The target is a DUF2635 domain-containing protein.

Target sequence: MFVKPAAGMKIRDPDMKDFLPDEGRDVPDDHLYWVKRLSDKDVELAERPEPKEASPQTEVEVRDQDHAETSAVDDTSTHREGSA

Starting minibinder sequence: SLNYYFYNLAERMLKARNIKYEVEEDDGDIMLEGISKDGIKVGMMRDASDPNKWSFLLRSKKMMILQTADLKSPNDAVRMLMKLYDKYKKKLQ

Co-folded model of the target and the binder:
Amino acid sequence: MFVKPAAGMKIRDPDMKDFLPDEGRDVPDDHLYWVKRLSDKDVELAERPEPKEASPQTEVEVRDQDHAETSAVDDTSTHREGSA
Amino acid sequence: SLNYYFYNLAERMLKARNIKYEVEEDDGDIMLEGISKDGIKVGMMRDASDPNKWSFLLRSKKMMILQTADLKSPNDAVRMLMKLYDKYKKKLQ
């Protein structure tokens, strides 16, 4: 999933050992840290700046729930980019 | 900060389910991550800045389950994590 810091936030990236850039970065959607950053609204989903397969395989819904707190996600294969 | 009662509860509950786990605590931030014998990954975390807001992740090769809850103690978080594990174990396998 592609995420950027929410307004006025400075967000650590524990994998890259730096800070999430203002324009955003691809991060794992199956990692507890990033899931929590998104859930707490410290980061937000954003559009990638690059034109690639923005088709259905990149439009993965992270949450599948009847209410806002629980989801089941079984499709993480659309994230094939490593962090540089 | 985490105390003896938390570590004893976590050891008892996760060991009963054959889950190897590690706990990290840093300045009030808490993360527990584990993996069962069957390869199911479980995790729970909270930040010190919002100490009652817990995030839970259960994951296998088949699927991933995300949940949040407001819980007053890390002990309640361990109990919730095990409740979620028991509920979803069959689907995750």

All structures and binding effects described here come from computation, not from experiment.

The first design carries R59V, and it comes out ahead of the starting binder in the prediction. Arg59, on the binder's fourth strand, lies against target Asp30 and forms a salt bridge with it, whereas valine only grazes that residue. The binder shifts, however, so that its Lys41 takes over the salt bridge and its Leu57 meets target Val35. The gain may come from this new seating more than from the valine itself. This design becomes the current lead.

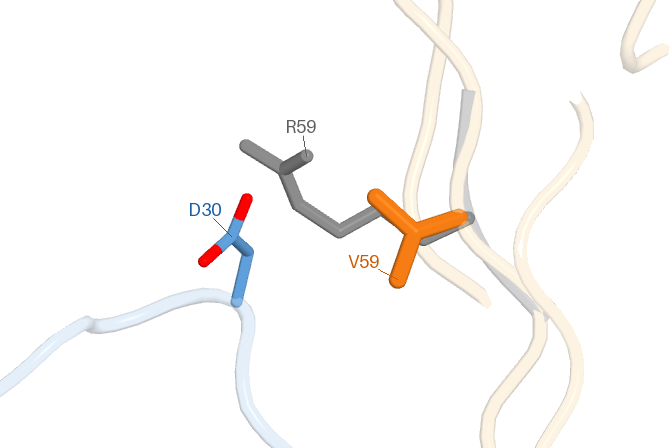
R59V beside target Asp30, with the old binder laid onto the new pose, the old side chain in gray, the new one in orange and the target in blue. Here and below, any dashes link polar atoms that lie close in one sampled model; only those that persist from model to model count as bonds in the text.

With M45E, the design falls far behind the current lead in the prediction. Met45, on the binder's third strand, rests against Leu32, Tyr33 and Lys36 of a target helix. The glutamate variant has no reliable bound pose, probably because a charge is costly to bury against such a largely nonpolar patch.

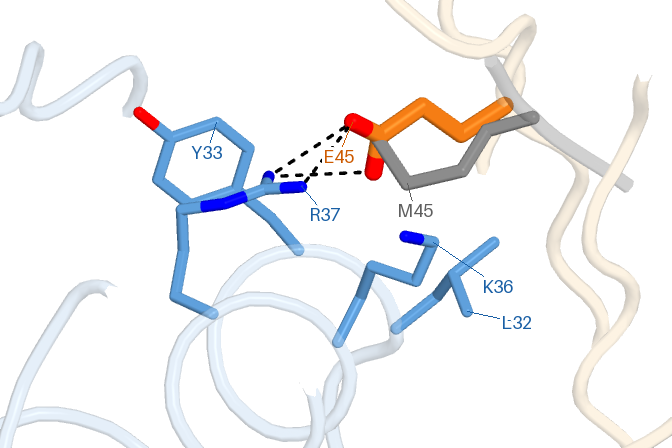
M45E with target Leu32, Tyr33, Lys36 and Arg37.

D47W, in a binder loop, finishes about level with the current lead. Asp47 forms a salt bridge with target Arg37 but also sits near the like charges of target Asp40 and Asp42. Tryptophan instead lies against target Tyr33, Lys36 and Arg37 and hydrogen bonds to Asp40. The pose moves, and the losses include the links from binder Glu33 to target His31 and from binder Lys41 to target Asp30. Gains and losses seem to cancel, and Asp47 stays.

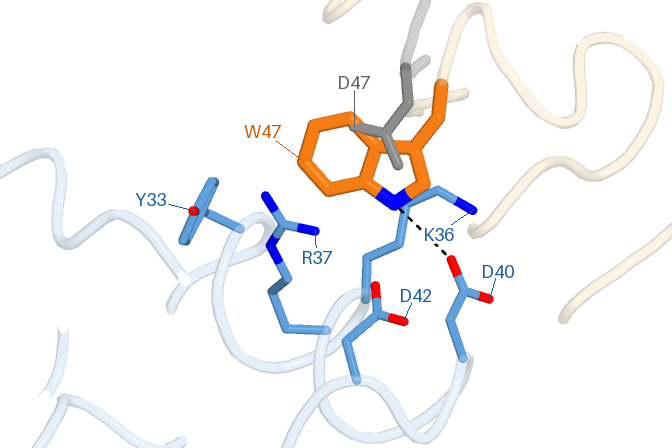
D47W with target Tyr33, Lys36, Arg37, Asp40 and Asp42.

The prediction puts E25N behind the current lead. Glu25, on the binder's first strand, makes no lasting contact with the target, yet the asparagine variant cannot be placed with confidence. The contacts do not explain this result.

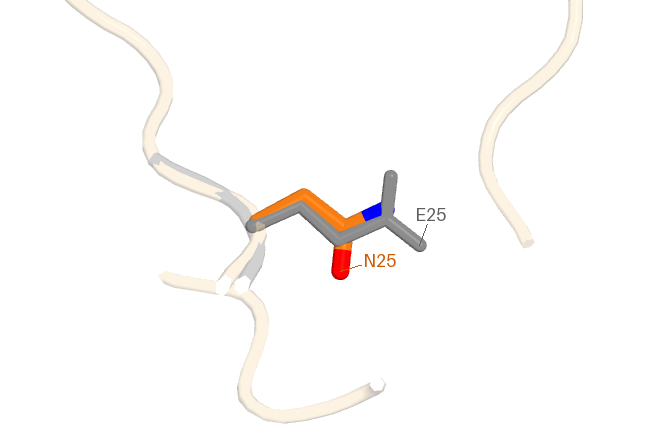
E25N laid onto the earlier design's pose, with no target residue near enough to draw.

Back in the binder loop, D47P comes out far behind. The aspartate that pairs with target Arg37 is gone, and no dependable pose emerges. Tryptophan gives up the same salt bridge at no clear cost, so lost charge is unlikely to be the whole reason. Proline may distort the loop while offering little replacement surface.

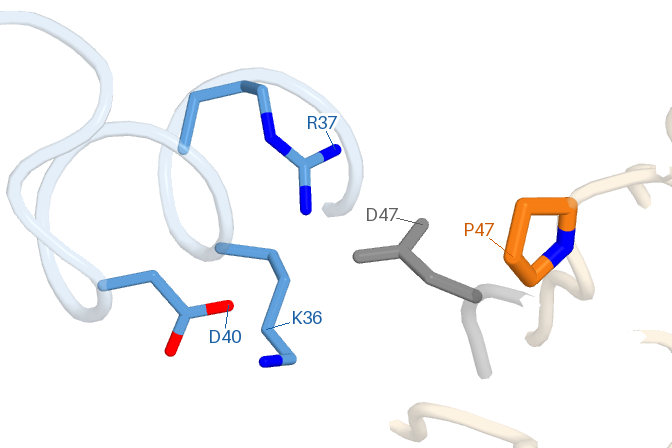
D47P with target Lys36, Arg37 and Asp40.

G43V trails the current lead by a wide margin in the prediction. Gly43, on the binder's third strand, just brushes target Leu32, and with valine there the complex is uncertain. Glycine has no side chain, so a faint contact may mark a place where the target comes too close to allow one.

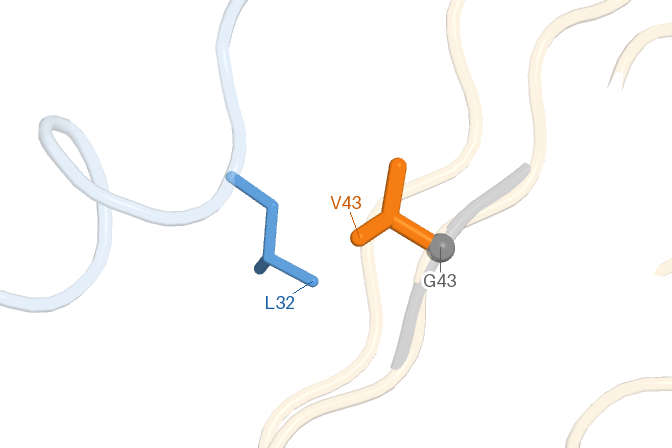
G43V laid onto the earlier design's pose, with target Leu32.

A design with S55D, on the binder's fourth strand, comes out behind. Ser55 touches target Lys36 and hydrogen bonds to it. Aspartate makes a salt bridge with that lysine, but it also brings negative charge close to target Asp40, and in the shifted pose binder Met31 leaves target Tyr33. These costs appear to outweigh the new pairing, which shows why a charge has to be judged against all of its neighbors.

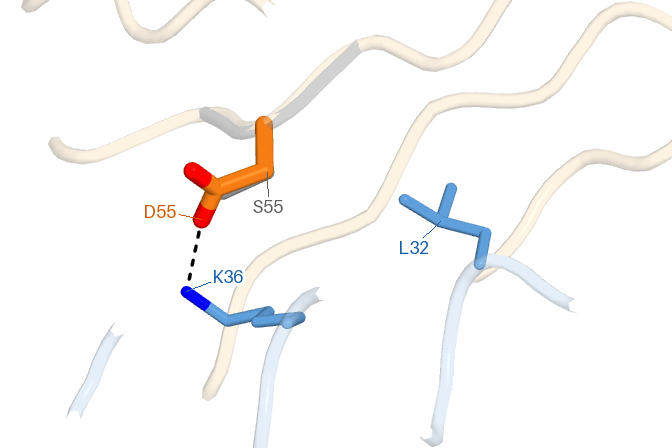
S55D with target Leu32 and Lys36, the old binder laid onto the new pose.

At the same position, S55W lands behind the current lead in the prediction. Tryptophan reaches target Leu32, Lys36 and Ser39 but gives up the serine's hydrogen bond. As the binder moves, its Lys53 loses the salt bridge with target Asp40 and its Met31 again parts from target Tyr33. Together, the two substitutions suggest that a small, neutral side chain here preserves the surrounding contacts.

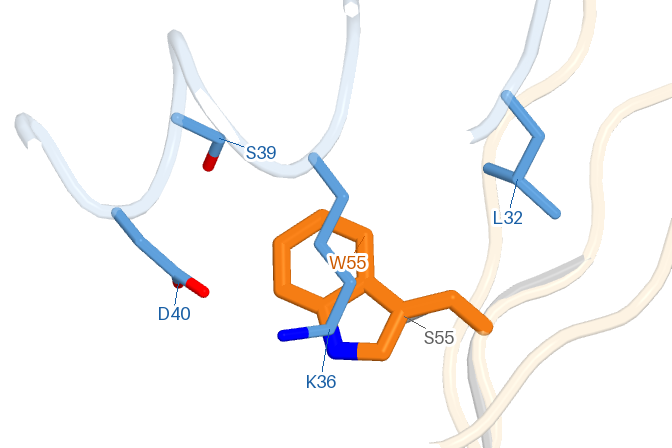
S55W with target Leu32, Lys36, Ser39 and Asp40, the old binder laid onto the new pose.

D47V leaves the design far behind in the prediction. Valine cannot form the aspartate's salt bridge with target Arg37, and no convincing pose is found. One reading that fits tryptophan, proline and valine alike is that binder position 47 can spare this bridge only when broad new contacts replace it.

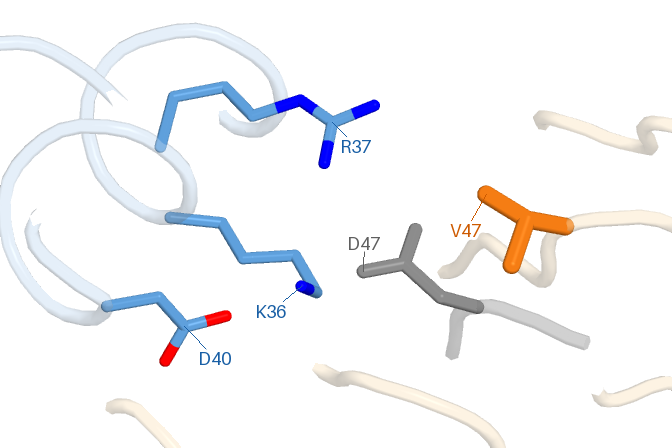
D47V with target Lys36, Arg37 and Asp40.

With E25S, the binder ends up far behind the current lead. As with asparagine, the bound pose becomes uncertain, although binder Glu25 has no steady partner on the target. The glutamate might support the binder's own fold, but the interface contacts offer no explanation.

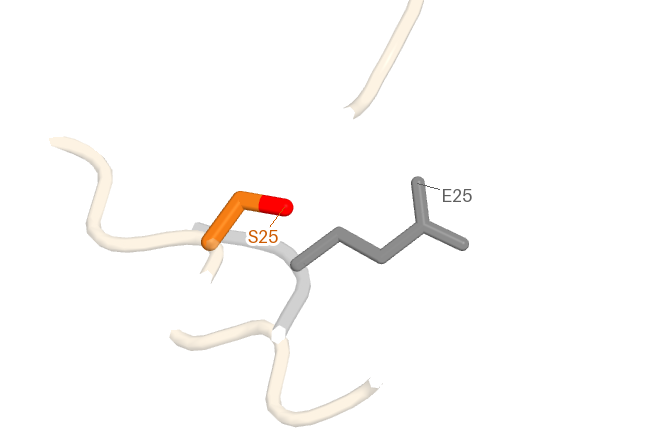
E25S, with no target residue close enough to be shown.

Next door on the binder's first strand, E24D comes out behind in the prediction. Neither glutamate nor the shorter aspartate keeps a contact with the target. Elsewhere, binder Asp29 gains a salt bridge with target Arg12, and binder Lys53 is no longer near the like charge of target Lys36. Both changes look helpful, so the contacts leave the outcome unexplained.

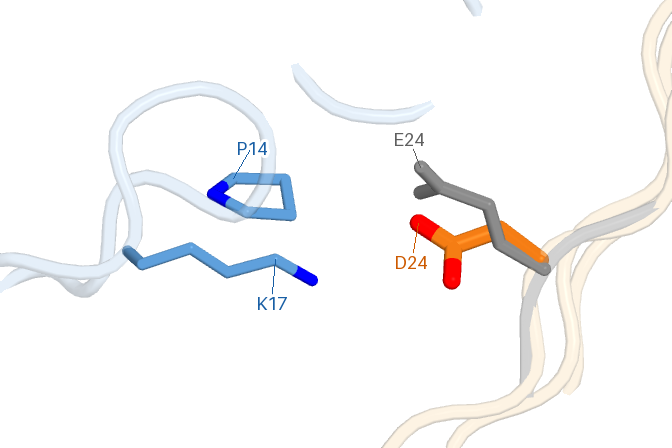
E24D with target Pro14 and Lys17, the old binder laid onto the new pose.

The prediction has Y7F roughly even with the current lead. This substitution removes a hydroxyl group from a ring on the binder's first helix. Neither ring engages the target steadily, which fits the lack of change, and the binder keeps Tyr7.

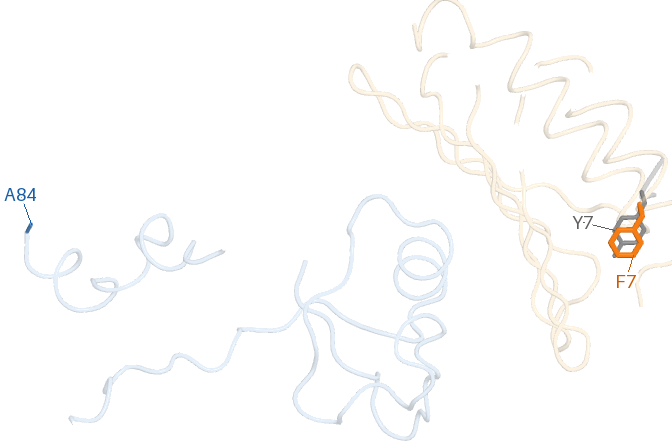
Y7F with target Ala84.

M64R, on the binder's fifth strand, falls behind. Met64 lies against target Asp30, whereas arginine hydrogen bonds to the backbone of target Asp29. Binder Met31 gains a contact with target His31, but binder Ser55 loses its hydrogen bond to target Lys36 and binder Leu57 leaves target Val35. The new contacts apparently do not repay those lost.

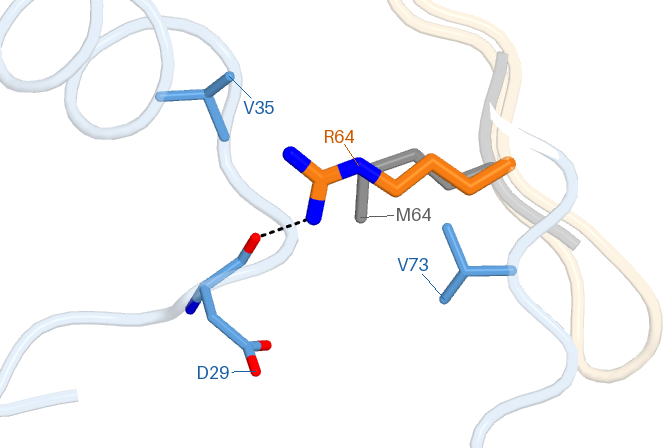
M64R with target Asp29, Val35 and Val73, the old binder laid onto the new pose.

D50R, in a binder loop, comes out ahead in the prediction. Asp50 has no stable contact with the target, while arginine rests against target Asp40 and forms salt bridges with both Asp40 and Asp42, despite the like charge of target Arg37 nearby. The pose adjusts, and binder Lys53 now presses on target Asp40 and makes a backbone hydrogen bond with target Lys36. Binder Glu33 and Lys41 lose their links to target His31 and Asp30, but matching the acidic pair with a positive charge seems to be worth more. This design, carrying R59V+D50R, becomes the current lead.

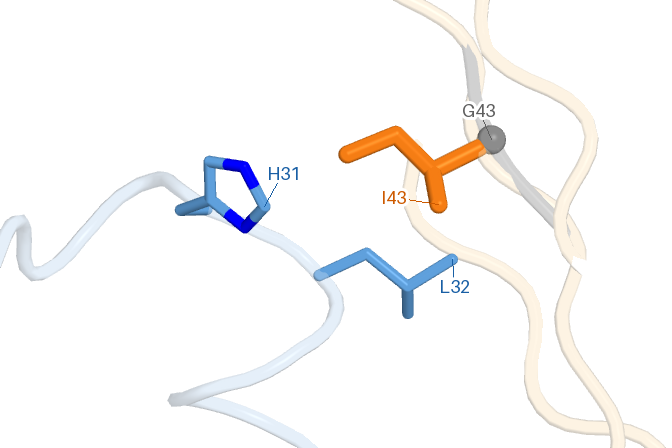
G43I laid onto the earlier design's pose, with target His31 and Leu32.



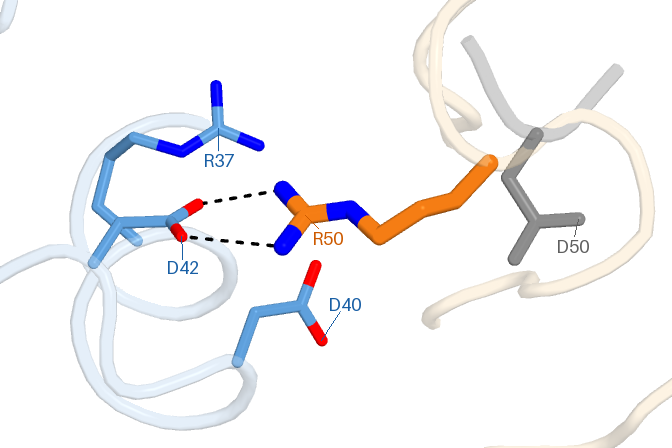
D50R with target Arg37, Asp40 and Asp42.

Tried just before D50R, on the lead carrying R59V alone, G43I comes out far behind that lead. Isoleucine replaces the binder glycine that skims target Leu32, and no trustworthy pose results. This matches the valine outcome and suggests that branched side chains have no room there.

Adding L66F to R59V+D50R moves the design ahead in the prediction. Leu66, on the binder's fifth strand, touches target Val35, and phenylalanine keeps that contact while extending to target Ser39, one helical turn along. In the shifted pose, binder Leu57 trades target Val35 for His31, and binder Met31 loses target Leu32. The larger ring probably covers this face of the helix more fully. The substitution is kept in the current lead.

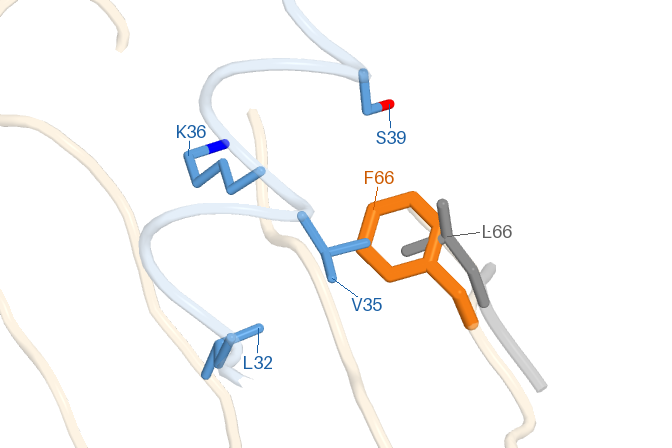
L66F with target Leu32, Val35, Lys36 and Ser39.

R50H comes out behind the current lead. Histidine is shorter than arginine and mostly uncharged at neutral pH, and it holds no steady contact, so the salt bridges with target Asp40 and Asp42 vanish. Binder Lys53 also loses its backbone hydrogen bond with target Lys36 and its close fit against target Asp40. Contacts with target Asp30 and Val35 return as the pose moves, but apparently do not compensate. Arg50 stays in the binder.

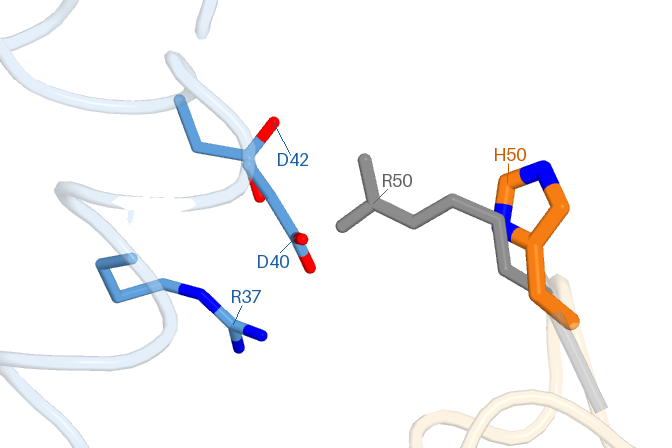
R50H with target Arg37, Asp40 and Asp42.

The best design overall carries R59V+D50R+L66F. It comes out far ahead of the starting binder in the prediction, and its interface is modelled with confidence.

Final sequence: SLNYYFYNLAERMLKARNIKYEVEEDDGDIMLEGISKDGIKVGMMRDASRPNKWSFLLVSKKMMIFQTADLKSPNDAVRMLMKLYDKYKKKLQ

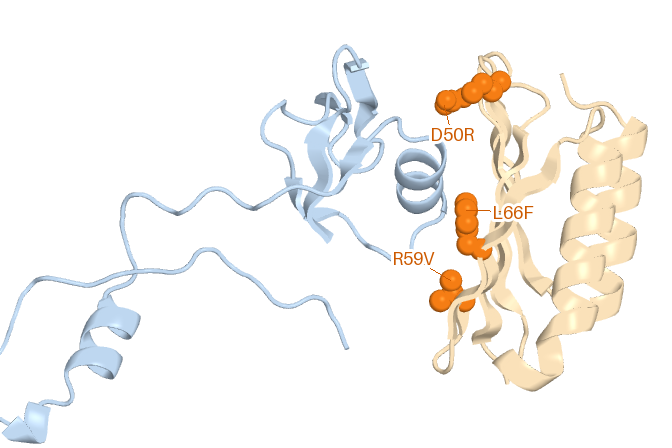
The whole final complex, with the target in pale blue, the binder in pale orange and the side chains that differ from the start as orange spheres.

Against this target, the predictions favor a binder sheet that lays nonpolar side chains along the target helix. Binder Met45 covers target Leu32, Tyr33 and Lys36, flanked by binder Met31 on target Tyr33 and binder Leu57 on target His31 and Leu32. An aromatic ring at binder position 66 spans target Val35 and Ser39. Near target Asp30, valine at binder position 59 and methionine at 64 are each preferred to arginine. Small residues matter too, with glycine favored at binder position 43 and serine at 55.

Among the charged contacts, the predictions favor long, positive side chains facing target Asp40 and Asp42, supplied by binder Arg50 and Lys53. Binder Asp47 pairs with target Arg37, and tryptophan is a roughly equal alternative. The predictions disfavor a negative charge at binder position 45, branched side chains at 43, aspartate or tryptophan at 55, and proline or valine at 47. They also favor keeping binder Glu24 and Glu25, although neither holds a steady contact with the target.